# Mutations in a nanobody against a Mesorhizobium DUF6894 protein

The target was a DUF6894 domain-containing protein from Mesorhizobium.

Target sequence: MARFFFDLTDNGTSFPDTEGTDLPSLEAAEDEAARALLEIARDNMPDGAYRQVVLHVHDGTSAPVFVVKVTFELMRNGSLPARSV

Starting nanobody, numbered sequentially along the chain: EVQLLESGGGEVQPGGSLRLSCAASGFTFSRSGMSWYRQAPGKQREWVSYISNDGSTYYAESVKGRFTISRDNAKNTLYLQMSSLRAEDTAVYYCAKGYNVRRLKSLQRLAAVWGQGTLVTVKP

Here is the predicted structure of the unmutated complex.
Amino acid sequence: MARFFFDLTDNGTSFPDTEGTDLPSLEAAEDEAARALLEIARDNMPDGAYRQVVLHVHDGTSAPVFVVKVTFELMRNGSLPARSV
Amino acid sequence: EVQLLESGGGEVQPGGSLRLSCAASGFTFSRSGMSWYRQAPGKQREWVSYISNDGSTYYAESVKGRFTISRDNAKNTLYLQMSSLRAEDTAVYYCAKGYNVRRLKSLQRLAAVWGQGTLVTVKP
Repeated sequence: MARFFFDLTDNGTSFPDTEGTDLPSLEAAEDEAARALLEIARDNMPDGAYRQVVLHVHDGTSAPVFVVKVTFELMRNGSLPARSV
Repeated sequence: EVQLLESGGGEVQPGGSLRLSCAASGFTFSRSGMSWYRQAPGKQREWVSYISNDGSTYYAESVKGRFTISRDNAKNTLYLQMSSLRAEDTAVYYCAKGYNVRRLKSLQRLAAVWGQGTLVTVKP
């Protein structure tokens, strides 16, 4: 068991995880993060032409362990930059 | 735009009951997880309860058995039925739009958008 912290960023707005979750392995943490992010994407995307949700996962130290992200981007007539709404 | 409008707060005697409502607009309510939070004077805002889009409910230990969260997706309305109220329940109660997740408690306790709040005062 190790404790992992799942900080969420939604289109640049950050929501730090100060509580953490005990999980049996890094692979379990990766799976939980990915599945949670897909749940978020299904219910919140599309939202305009661009939305990105990111989980920044760390073990309580200053070093990140991994990152998972989901991006929705609608591109029209060649390419539409997805940085402004 | 997302809007959350709480109502139903007021003064009540200990042991009394109140029902809070939150009218939601500007998003697909039936696809969002919803929460209640509260903030007592001089304290940090604390999570009270969460309800998923399919009706699964979760409660802070301090309110279990006394508060019931519910939703009416046809009316885009979130409710908090409070009973057996105590002086320590005095707070501004906030409706919050979060994420519909069944994994990671920290994500269930996220509030992406907040309402303006409704004051509940339990008089001694």

All structures and binding effects here are computed predictions, not measurements.

## L to F at position 104

The binder's L104, in CDR3, packed against target F6, T21 and E32. Modeling suggested that phenylalanine here loosened binding relative to the starting design, the first reference. The mutant could not be placed reliably; the ring may have been too bulky for the site.

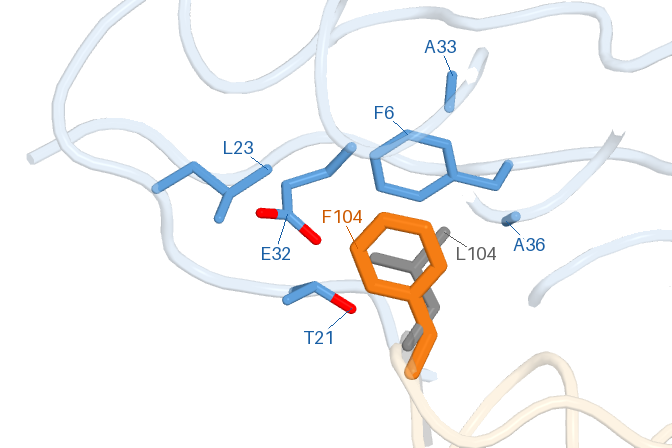
L to F at position 104, with the old side chain gray, the new one orange and target residues, including F6, T21 and E32, blue. In every panel, a dashed line is a polar contact in that particular model; the text counts only contacts that most of the models share.

## R to E at position 31 and L to F at position 107

R31, in CDR1, formed a salt bridge with target D43, and L107 lay against target L8 and L55. The two mutations gave a worse predicted binder. Its pose was uncertain, so repulsion from D43 and crowding at 107 both remained possible causes.

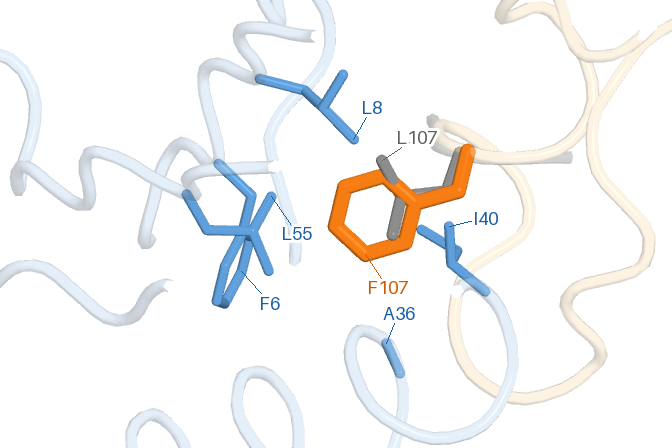
L to F at position 107, with target F6, L8 and L55.

## Y to A at position 99 and S to T at position 106

Y99 rested on target L8 and I40 and hydrogen-bonded to D10, while S106 hydrogen-bonded to target D17. Judged against the reference, the mutant's predicted hold was looser. No dependable pose emerged. Losing the tyrosine ring was a plausible cost, though the two effects could not be separated.

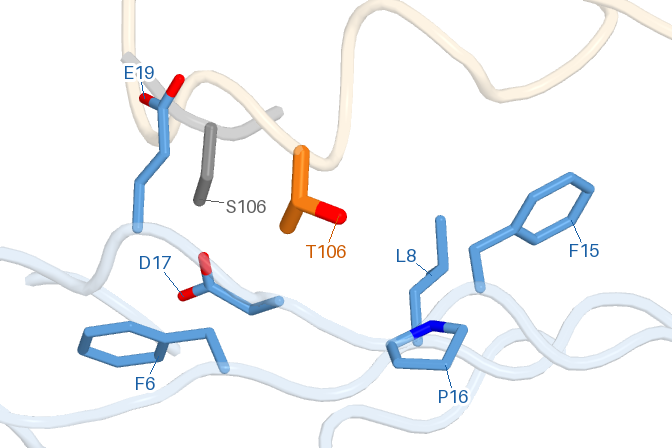
S to T at position 106, with target D17 and E19.

## L to Y at position 104

Tyrosine replaced the leucine lying among target F6, T21 and E32. Computed binding was far weaker, and the binder's placement was unresolved. Together with the phenylalanine result, this suggested a site ill suited to aromatic rings.

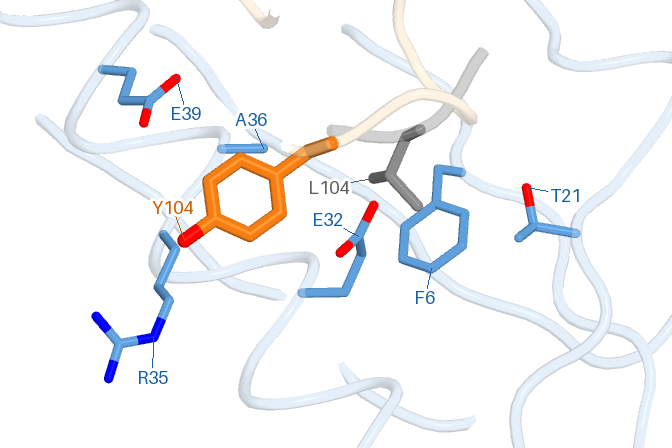
L to Y at position 104, with target F6, T21 and E32.

## Y to F at position 99 and R to E at position 109

Y99 hydrogen-bonded to target D10, and R109 formed a salt bridge with target E19. Modeling indicated that the pair of mutations greatly loosened binding. Although the new contacts were uncertain, removing the hydroxyl and reversing the charge could have cost both polar interactions.

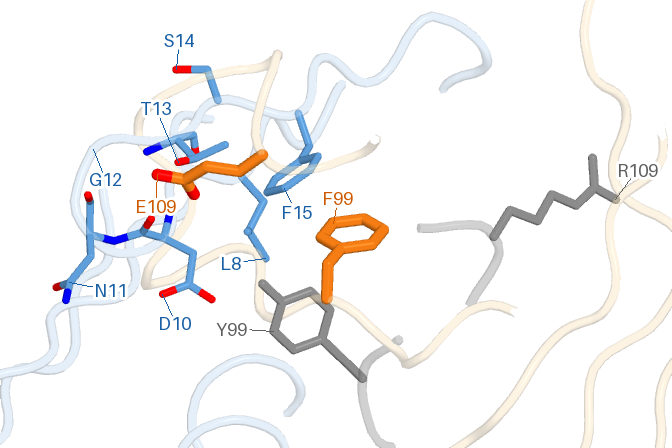
Y to F at position 99 and R to E at position 109, overlaid on the reference pose, with target L8, D10 and F15.

## Y to I at position 99 and V to M at position 101

Both original residues touched target I40, with Y99 also reaching L8 and D10. The prediction was a worse binder. Without a trustworthy pose, neither the shorter isoleucine nor the longer methionine could be singled out.

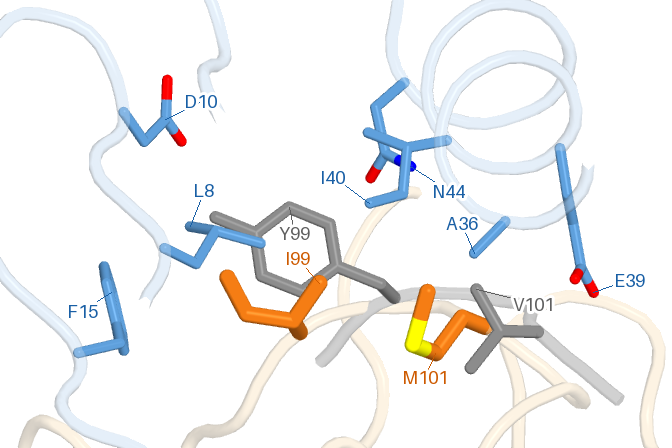
Y to I at position 99 and V to M at position 101, with target L8, D10 and I40.

## L to I at position 110

L110 sat against target L8 and F15. Compared with the reference, the mutant's predicted hold was far firmer, and it became the new reference.

Isoleucine kept both partners. Elsewhere, L104 gained contact with target A36, L107 lost contact with target L8, and R31 lost its salt bridge. Branching nearer the backbone may have reseated the loop, but the contacts did not explain so large a gain.

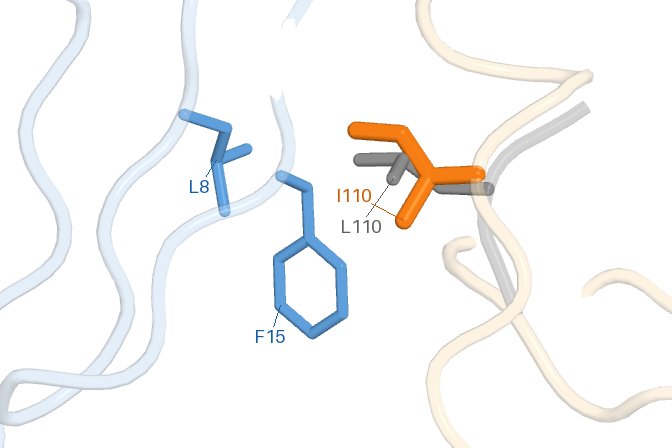
L to I at position 110, with target L8 and F15.

## S to T at position 106 and A to T at position 112

In the new reference, S106 only grazed target F6, D17 and T21, and A112 brushed target F15. The double mutant was computed to bind more tightly, and both mutations were carried forward.

T106 packed against target E19, T112 still just skimmed F15, and Y99 lost some packing against target D10. The added methyl at 106 may have improved the fit, but either threonine could have contributed.

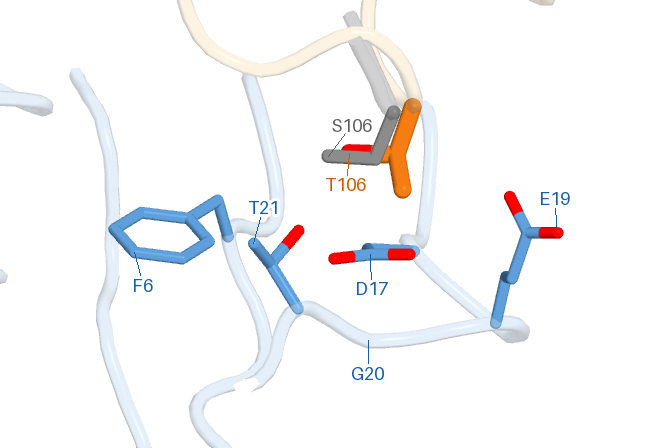
S to T at position 106, with target F6, D17, E19 and T21.

## R to H at position 103 and T to S at position 112

R103 lay along a target helix, packing against R35, A36 and E39, with a salt bridge to E32 and a backbone hydrogen bond to E39. Its positive charge was close to that of R35. T112 lightly touched target F15.

The modeled complex suggested that these mutations sharply loosened binding. H103 made only glancing contact with the helix, while S112 remained at the edge of F15. Lost packing and backbone bonding at 103 seemed the likelier cause.

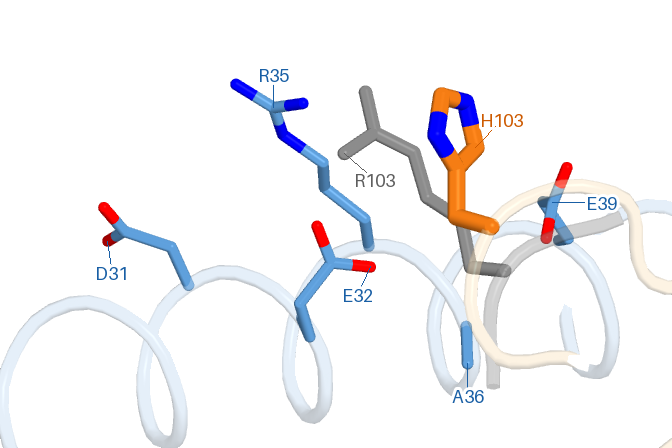
R to H at position 103, with target E32, R35 and E39.

## R to K at position 103 and L to D at position 104

R103 paired with target E32, and L104 nestled against target F6, E32 and A36. This combination gave a far worse predicted binder, with no well-defined pose. Lysine preserved the charge at 103, so the stronger suspect was aspartate, which would put an acid on a largely nonpolar patch beside E32.

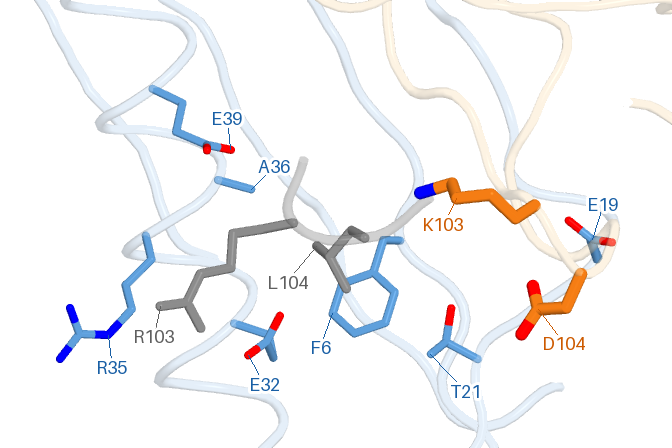
R to K at position 103 and L to D at position 104, overlaid on the reference pose, with target F6, E32 and A36.

## R to H at position 31 and R to A at position 103

R31 leaned on target D43, while R103 bridged to target E32 close to the like charge of R35. Against the reference, the mutant's hold was predicted to be firmer, and it became the reference in turn.

H31 still touched D43. A103 gave up the salt bridge but retained packing against target R35 and A36 and the backbone bond to E39, and T106 gained a hydrogen bond to target D17. Relief of repulsion may have offset the lost bridge, although the share due to histidine was unknown.

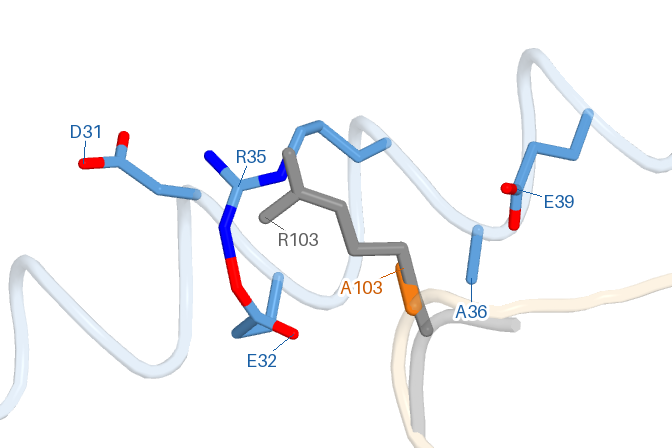
R to A at position 103, with target E32, R35, A36 and E39.

## I to L at position 110

I110 contacted target L8 and F15. Restoring leucine gave weaker computed binding. The partners were again unchanged, so the preference for isoleucine, now seen in two backgrounds, probably reflected side-chain shape.

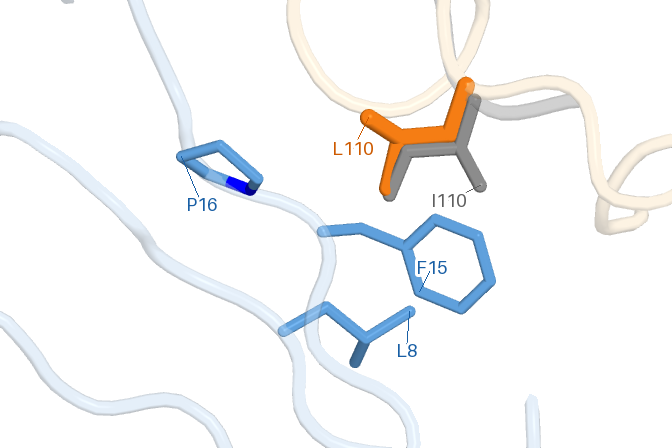
I to L at position 110, with target L8, F15 and P16.

## A to R at position 103 and L to Y at position 107

A103 sat against target R35 and A36, and L107 against target L55. The model indicated that the double mutation loosened binding substantially.

R103 regained the bridge to target E32 and the repulsion from R35, but lacked the backbone bond to E39. Y107 touched target F6, L8 and L55 and hydrogen-bonded to the F6 backbone. N100 gained packing against target D43, while I110 lost its contact with L8. Despite its extra contacts, the tyrosine may have displaced I110, and the arginine may have added to the cost.

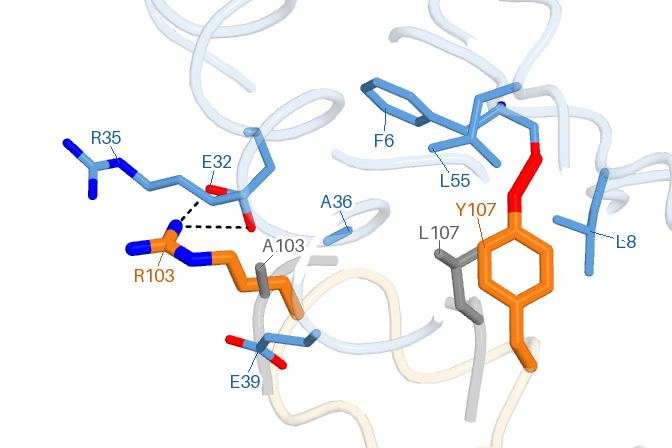
A to R at position 103 and L to Y at position 107, with target F6, L8, E32, R35 and L55.

## Y to I at position 99

Y99 spanned target L8 and I40 and hydrogen-bonded to D10. Isoleucine made a much worse predicted binder. It kept only the I40 contact, presumably because it lacked both the reach and the hydroxyl needed to link the target's helix and strand.

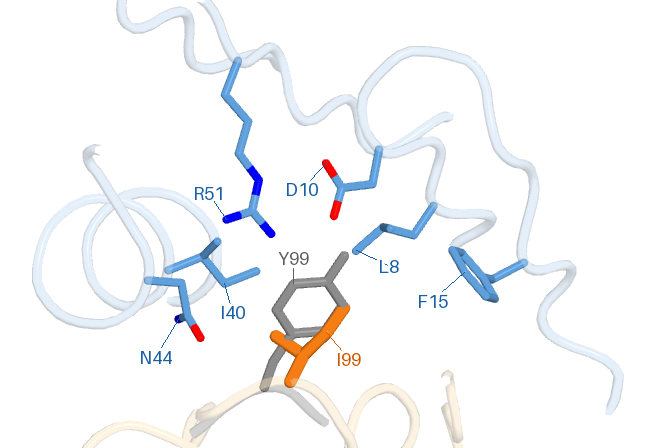
Y to I at position 99, with target L8, D10 and I40.

## H to N at position 31 and T to S at position 106

H31 packed against target D43, and T106 both packed against and hydrogen-bonded to target D17. Relative to the reference, the mutant's modeled hold was looser. N31 scarcely reached D43, and S106 kept only the hydrogen bond, so reduced packing at either site could account for the loss.

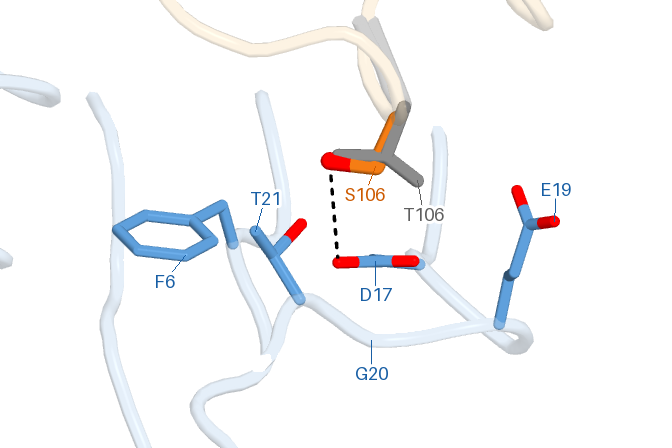
T to S at position 106, with target D17 and E19.

## H to R at position 31 and T to G at position 106

The same two residues, partners of target D43 and D17, became arginine and glycine. Computed binding was weaker. R31 formed a salt bridge with D43, but G106 had no stable contact. Any gain from the bridge was perhaps outweighed by the loss of the D17 interaction or by a more flexible loop.

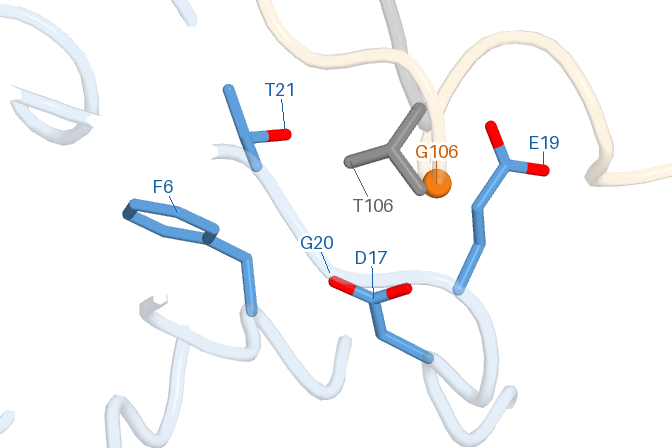
T to G at position 106, with target F6, D17 and E19.

## The final design and the target's preferences

The best design carried R to H at position 31, R to A at 103, S to T at 106, L to I at 110 and A to T at 112. It was predicted to bind far better than the start, with a confidently modeled interface.

Final sequence: EVQLLESGGGEVQPGGSLRLSCAASGFTFSHSGMSWYRQAPGKQREWVSYISNDGSTYYAESVKGRFTISRDNAKNTLYLQMSSLRAEDTAVYYCAKGYNVRALKTLQRIATVWGQGTLVTVKP

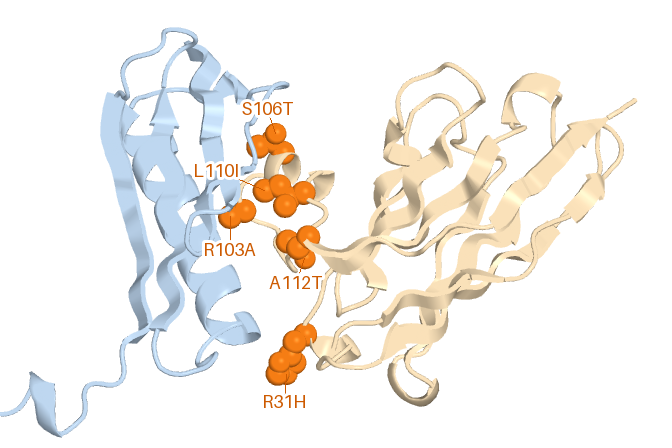
The final complex, with the target pale blue, the binder pale orange and side chains that differ from the start as orange spheres.

The predictions favored an interface carried by CDR3, with aliphatic side chains on the target's nonpolar surface: V101 on I40, L104 on F6 and A36, L107 on L55, and isoleucine rather than leucine at 110 on L8 and F15. Position 99 was best served by tyrosine, which combined packing with a hydrogen bond to target D10.

Around this core, the favored design met the target's acids with polar residues: H31 and N100 at D43, T106 at D17 and R109 at E19. The backbone at 102 and 103 bonded to target E39, and alanine sufficed at 103.

The predictions disfavored aromatic rings at 104 and isoleucine at 99. On the weaker evidence of double mutants, they also disfavored rings at 107, histidine at 103, glycine at 106, and acids at 31, 104 or 109. Additional contacts or salt bridges did not by themselves ensure tighter predicted binding.